# Side-chain recognition between a nanobody and ribonuclease VapC

The target was ribonuclease VapC from Burkholderiaceae.

Target sequence: MTVAAPNRFAVDSNVVVYLFSNDAAKADKAEALMACERSNPVISTQVMNEVTLVVSRKMGLSWPEIESILEDVEVLCEVVPLTLEVHKEARRVAAHYGFRFYDSCIIAFALLNDCDVLYSEDMHHGQVIFDRLTVVNPFL

Starting nanobody, numbered sequentially along its chain: QLQLVESGGGLVQAGGSMRLSCAASRNIDHAIVGWHRQAPGKQRELVAKIIRDGQYYADSVKGRFTISRDNTKNTVYLQMNSLKVEDTAVYYCAAFVLSEGYKYWGQGTQVTVSS

Co-folded model of the target and the binder:
């Protein structure tokens, strides 16, 4: 399924971490996605936590190397902290749609940051939330 | 702009060794650098990639190929040992510069492994 290029989009951790994986096809797709000329990808501080975990534990990098990679990600992306307001909106999403709560948090984050699209591997591809947000699996 | 120039390709007999070089026009320490290959009639596939000291390999080349970098020369290498006819392909260097969010490609170098 192909979705028109969004003006503002959020990216879930399960997509961003493919930049640092040995899965060639998914890494290439993640790179292409993150290279959007229209706007910087919007990611939460939880995505930054997941990147830190991957590069520190799975790649075995030292802290100076980790710091350098995280600084580059901060330049590439618009990093937004998770807030209590996101959590409150996640409760409304979960109650309305019946999604798993963690998925509802990611969706709420995208909604409150005015994103048109949320890229995630683990959600229902093509789902439209409140006529405002489309969930897209970029690997299909 | 970043320019990548591959070198070191050519003809080699099966079982032999070859070293490819990817010279960058500027510093690429902050890039995810990979070697890809495309055999005739096949899709381009990742062979190996390196970010900082972290290295990854395709299953088909593990134990035979080694990716490395020389930070002083802005160059990334692919050492290919125990070459097989199936390794015949055009090999491309690519660098995804994280802070720029852009992927640069070289023009490719032909590797031909004869039996």
């Amino acid at each position: 399924m192909t979705v028109a290029a969004p003006n503002r989009f959020a990216v879930d951790s399960n997509v961003v971490v493919y930049l640092f994986s040995n899965d060639a096809a998914k890494a290439d797709k993640a790179e292409a996605l993150m290279a959007c000329e229209r706007s910087n990808p919007v990611i939460s501080t939880q995505v930054m936590n997941e990147v830190t975990l991957v590069v520190s534990r799975k790649m075995g990098l030292s802290w100076p190397e980790i710091e350098s990679i995280l600084e580059d990600v901060e330049v590439l992306c618009e990093v937004v902290p998770l807030t209590l307001e996101v959590h409150k909106e996640a409760r409304r999403v979960a109650a309305h749609y019946g999604f798993r709560f963690y998925d509802s948090c990611i969706i709420a984050f995208a909604l409150l940051n005015d994103c048109d699209v949320l890229y995630s591997e683990d959600m229902h591809h093509g789902q439209v939330i409140f006529d405002r947000l489309t969930v897209v699996n970029p690997f299909l | 702009q970043l320019q990548l120039v591959e070198s070191g390709g050519g003809l080699v007999q099966a079982g032999g060794s070859m070293r490819l070089s990817c010279a960058a026009s500027r510093n690429i320490d902050h890039a995810i650098v990979g070697w890809h290959r495309q055999a005739p009639g096949k899709q381009r596939e990742l062979v190996a990639k390196i970010i900082r000291d972290g290295q990854y390999y395709a299953d088909s080349v593990k134990g035979r190929f080694t990716i490395s970098r020389d930070n002083t020369k802005n160059t990334v290498y692919l050492q290919m040992n125990s070459l097989k006819v199936e390794d015949t392909a055009v090999y491309y260097c690519a660098a995804f510069v994280l802070s720029e969010g852009y992927k640069y490609w070289g023009q490719g170098t032909q590797v031909t492994v004869s039996s």

All structures and effects on binding described here were predicted by computation, and none was measured.

## CDR3 position 96 and the CDR2 loop

The first trial made the mutation F96Y in CDR3, where the phenylalanine lay against target L19 and E31. The variant ranked far worse than the start and could not be placed reliably on the target. Tyrosine adds only a hydroxyl, so the site may have lacked room or a hydrogen-bond partner at the ring's tip.

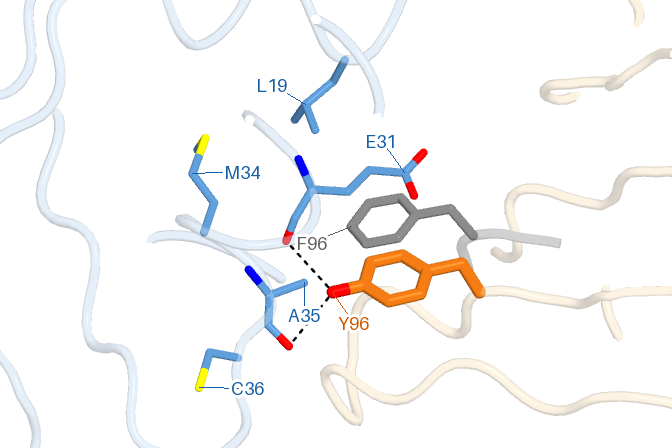
F96Y near target L19, E31 and A35, with the old side chain in gray, the new one in orange and target residues in blue. In every panel, a dashed line is a polar contact in that particular model; the text counts only contacts that most of the models share.

In CDR2, Y56D replaced a tyrosine that touched target N22 and M59 and hydrogen-bonded to the backbone of F20. The mutation was computed to be favorable, making this variant the incumbent, or best design so far. The aspartate formed a hydrogen bond with target N22 and a salt bridge with K58, suggesting that a short carboxylate suited these polar neighbors. Binder D53 and Y57 gained backbone hydrogen bonds to target E65 and N22, respectively, while binder I51 lost contact with target F20.

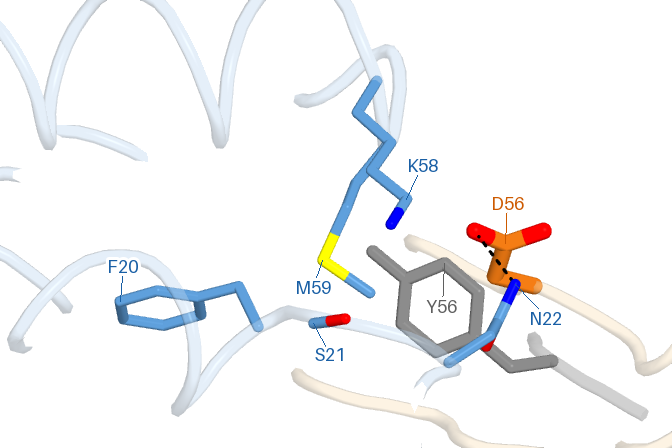
Y56D with target F20, N22, K58 and M59.

R52K/D53S changed an arginine that rested on target E65 and I69 and hydrogen-bonded to S68, along with an aspartate whose charge lay close to that of E65. The pair was predicted to strengthen binding and was carried forward. Binder K52 kept the arginine's contacts and added target L61, while S53 kept the backbone bond to E65 and also hydrogen-bonded through its side chain. Elsewhere, binder I51 regained target F20, and binder L98 reached target V73. Relief of charge repulsion was a plausible contributor, although the trial did not separate the mutations.

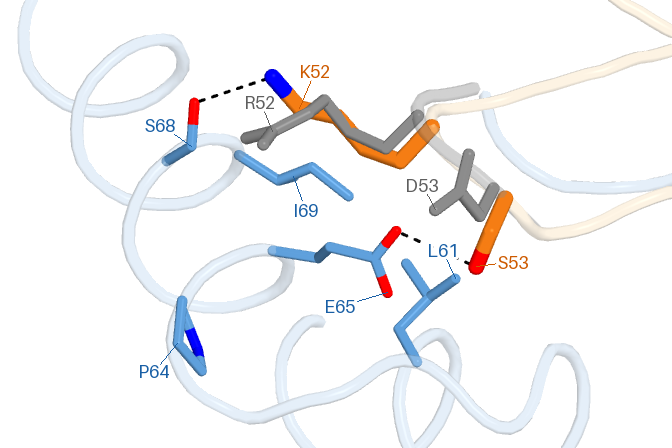
R52K/D53S beside target L61, E65, S68 and I69.

## The CDR3 loop

L98M exchanged a leucine that sat among target F20, D72 and V73. The modelled interface deteriorated. Methionine retained F20 and D72 but not V73. Although binder F96 gained target A35, binder I32, K52 and S99 lost target L19, L61 and D72, respectively. Branched leucine probably fitted this surface better than a flexible, linear chain.

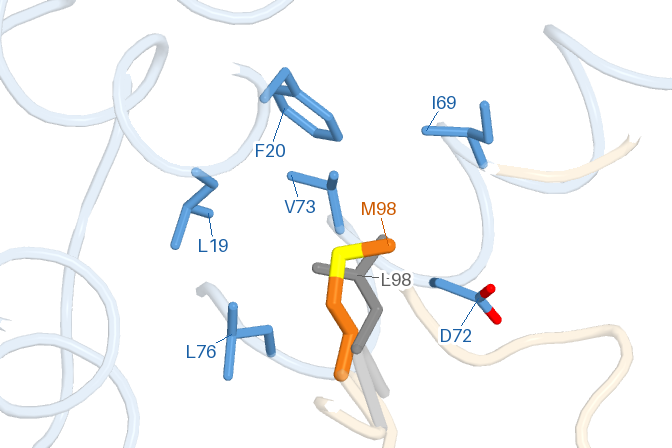
L98M among target F20, D72 and V73.

F96L removed the aromatic ring that, in the incumbent, lay against target E31. The result was a large predicted loss. Leucine still touched E31, but binder I32 came away from target L19. These small contact changes hardly explained so large an effect, though together with F96Y the trial suggested a close requirement for phenylalanine's shape.

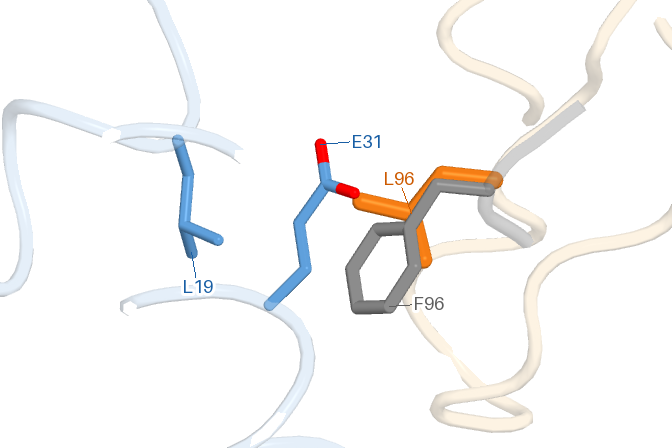
F96L with target L19 and E31.

K52V/L98N altered both the CDR2 lysine spanning target L61, E65, S68 and I69 and the CDR3 leucine contacting target F20, D72 and V73. It was computed to be strongly unfavorable, and no dependable binding geometry emerged. Valine may have been too short and asparagine too polar, but their shares could not be distinguished.

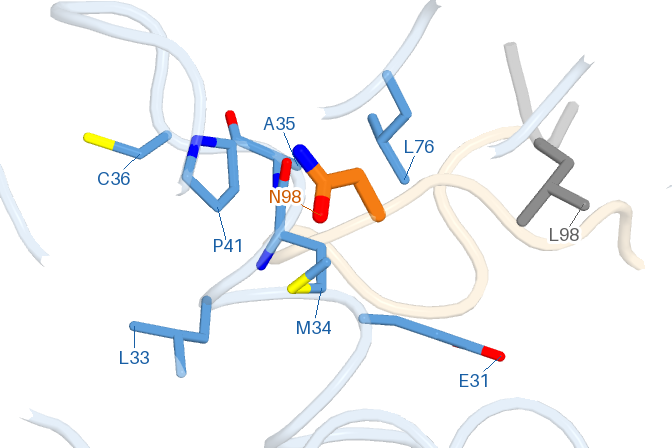
L98N, with the variant laid onto the earlier design's pose, near target M34, A35 and L76.

E100W/G101I put bulky hydrophobic groups at two peripheral positions: the glutamate only grazed target L76, and the glycine A35 and L76. This variant ranked far below the incumbent, and its placement on the target was uncertain. Crowding, or loss of a loop conformation that glycine allowed, could have been responsible.

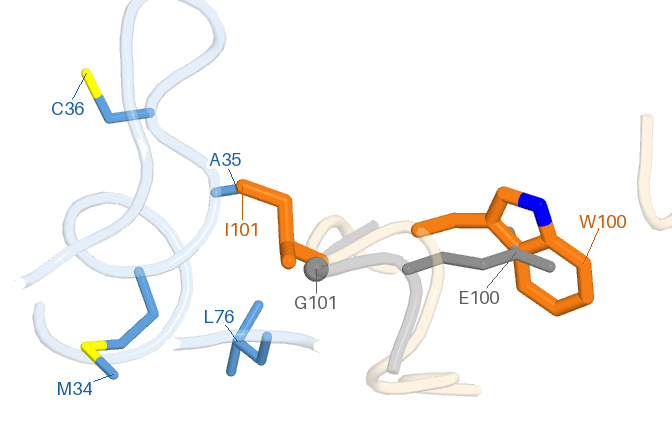
E100W/G101I, superimposed on the earlier design's pose, near target M34, A35, C36 and L76.

## The loops facing the target helix from E65 to L76

H30R/F96K introduced two positive charges, replacing the CDR1 histidine that touched and hydrogen-bonded to target D72 and the phenylalanine against target E31. Binding was predicted to weaken greatly, and no convincing complex was obtained. Nearby acidic residues evidently did not ensure a fit for basic ones. Given the earlier results at position 96, losing phenylalanine might have sufficed, so the arginine's own effect remained unknown.

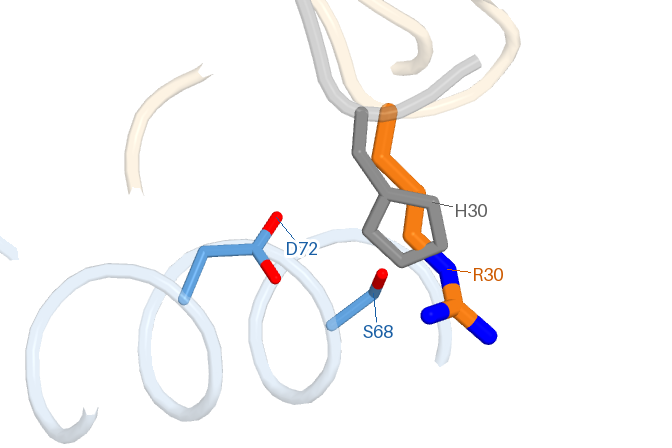
H30R, with the variant laid onto the earlier design's pose, beside target S68 and D72.

K52G/S53D removed the lysine side chain from target L61, E65, S68 and I69, and replaced the serine hydrogen-bonded to E65. The modelled interface deteriorated sharply. Glycine scarcely reached E65, while the aspartate kept the backbone bond but pressed a like charge against that glutamate. Lost packing and renewed repulsion probably outweighed a new hydrogen bond from binder H30 to target S68.

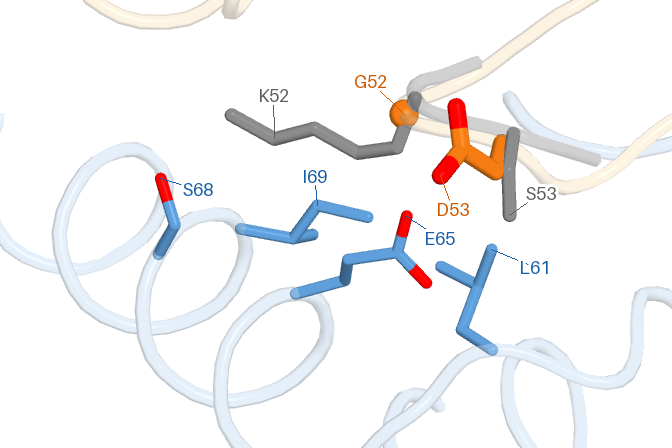
K52G/S53D with target L61, E65, S68 and I69.

H30Y substituted a larger ring for the histidine bonded to target D72. A large predicted loss followed. Tyrosine made no hydrogen bond to D72 and only brushed it, perhaps because its hydroxyl lay too far from the backbone to take the place of a histidine nitrogen.

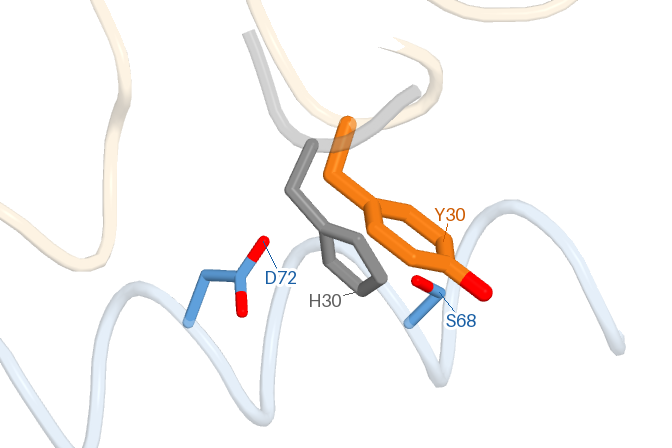
H30Y beside target S68 and D72.

S53Y placed an aromatic residue where serine held target E65 through backbone and side-chain hydrogen bonds. The mutation was computed to be highly unfavorable. The model settled on no reliable arrangement, so new contacts could not be assigned, but a large ring may have prevented CDR2 from approaching the helix closely.

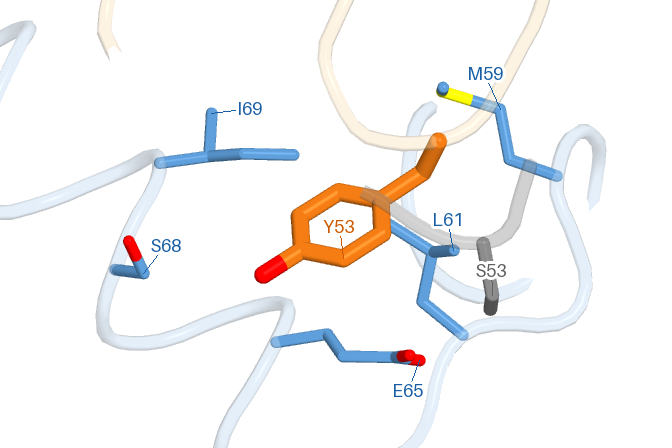
S53Y near target M59, L61 and E65.

At the adjacent position, G54Y replaced a glycine that made only glancing contact with target M59 and L61. The variant ranked better and became the incumbent. The tyrosine settled against target M59, with no contacts lost elsewhere. Its ring probably covered nonpolar surface that glycine had left exposed, and methionine is a common partner for aromatic side chains.

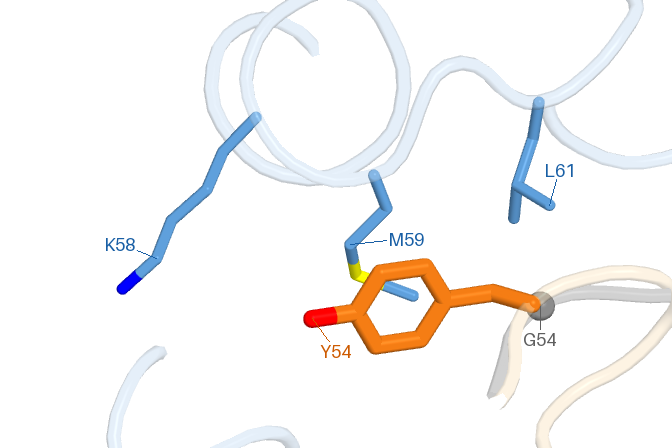
G54Y with target K58, M59 and L61.

In CDR3, S99Y enlarged a serine that lay against target D72 and V75. Predicted binding was essentially unchanged, and the incumbent was retained. Tyrosine touched the same residues, while binder L98 lost target V73. The position appeared to accommodate the ring without offering it a new partner.

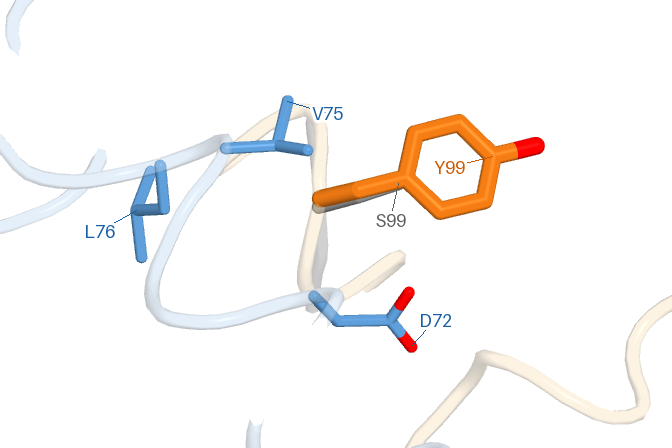
S99Y near target D72, V75 and L76.

K52G, now made alone, removed the side chain that ran along target L61, E65 and I69 and hydrogen-bonded to S68. It was predicted to weaken binding. Glycine kept only marginal contact with E65, although binder H30 gained contact with target S68. The lysine's reach thus seemed useful in itself. The milder loss than with K52G/S53D suggested that the aspartate had carried its own cost, though the two trials began from different incumbents.

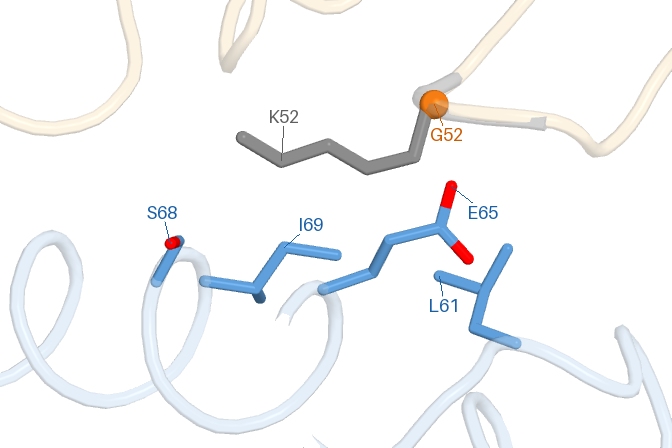
K52G beside target L61, E65, S68 and I69.

S53I/D56N changed two hydrogen-bonding residues, the serine paired with target E65 and the aspartate paired with target N22. The combination ranked far worse. Isoleucine lost the bonds to E65 and only skimmed it and L61, while asparagine touched N22 without bonding to it. Binder I32 and L98 also parted from target L19 and V73, respectively. The missing hydrogen bonds offered a likely explanation, but neither mutation could be singled out.

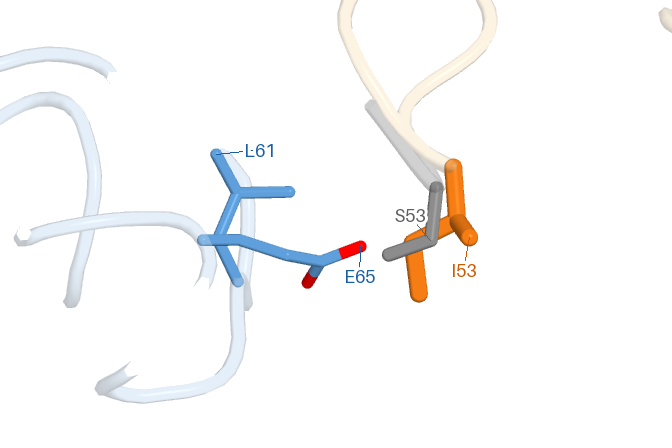
S53I with target L61 and E65.

## CDR1 position 30 and target D72

H30L put a nonpolar side chain in place of the histidine that rested on target D72 and hydrogen-bonded to it. The mutation was computed to be unfavorable. Leucine contacted target S68 and D72 but could not supply the bond. Binder K52 also lost its hydrogen bond to target S68, and binder L98 its contact with target F20. Packing alone apparently did not replace what histidine provided.

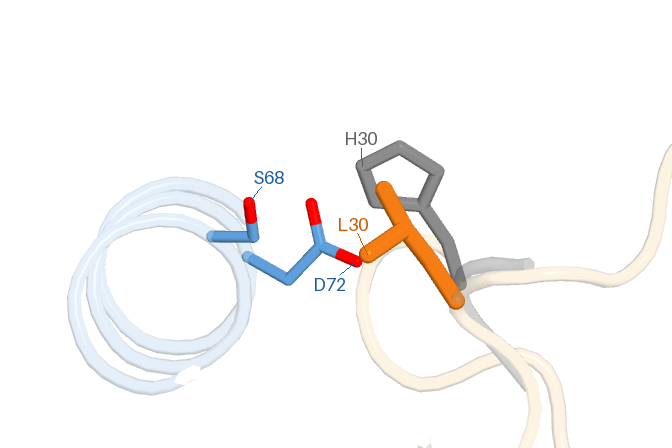
H30L near target S68 and D72.

H30K exchanged the same histidine for a flexible, positively charged residue opposite target D72. The outcome was a predicted loss. Lysine lay against D72 and formed a salt bridge with it, but binder I32 lost target L19. Taken with the tyrosine and leucine variants, this suggested that histidine's compact shape and hydrogen-bond geometry mattered more than complementary charge.

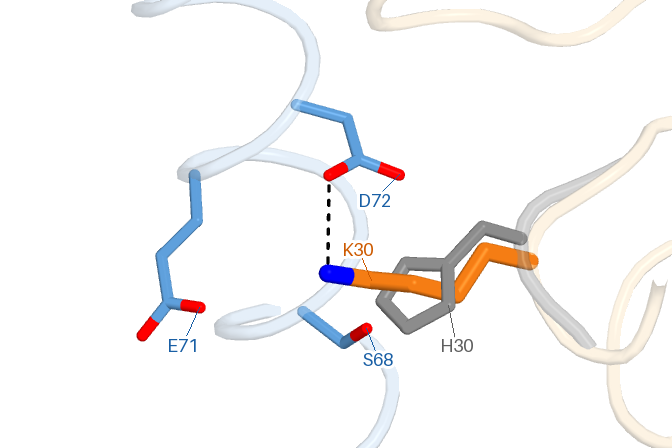
H30K with target S68, E71 and D72.

## The interface as a whole

The best design carried R52K/D53S/G54Y/Y56D. It ranked far better than the start, and its interface was modelled with confidence.

Final sequence: QLQLVESGGGLVQAGGSMRLSCAASRNIDHAIVGWHRQAPGKQRELVAKIIKSYQDYADSVKGRFTISRDNTKNTVYLQMNSLKVEDTAVYYCAAFVLSEGYKYWGQGTQVTVSS

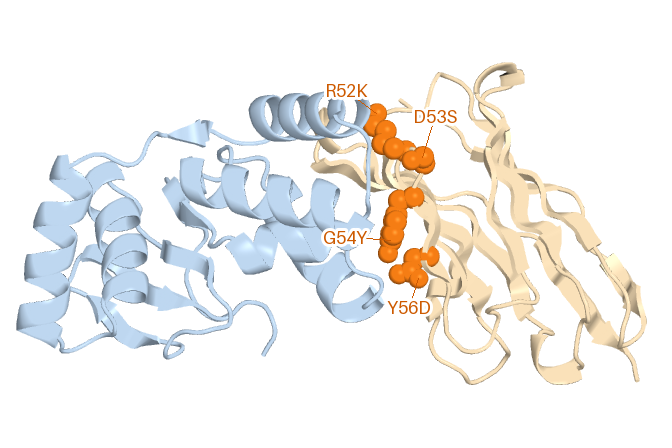
The final complex, with the target in pale blue, the binder in pale orange and the side chains changed by R52K/D53S/G54Y/Y56D as orange spheres.

The predictions favored a binder that covered the target's nonpolar residues with closely fitting side chains. In CDR3, this meant phenylalanine at 96 against target L19 and E31, and leucine at 98 against target F20, I69, D72 and V73. Binder I32 and I51 extended the packing across target L19, F20 and M59, and tyrosine at 54 added contact with M59.

Among the polar positions, the predictions preferred histidine at 30 for target D72, a long lysine at 52 along target E65, S68 and I69, and a small, neutral serine at 53 for E65. Aspartate at 56 suited target N22, although its early salt bridge to target K58 did not persist. Binder K49 bonded to the backbone of target S21, and binder K103 formed salt bridges with target D28 and E31, but neither lysine was varied.

The computed rankings argued against replacing binder H30, F96 or L98, even with similar residues, and against removing the side chain at 52 or placing a large ring at 53. With less certainty, because the mutations came in pairs, they also disfavored a negative charge at 53 and hydrophobic bulk at 100 and 101.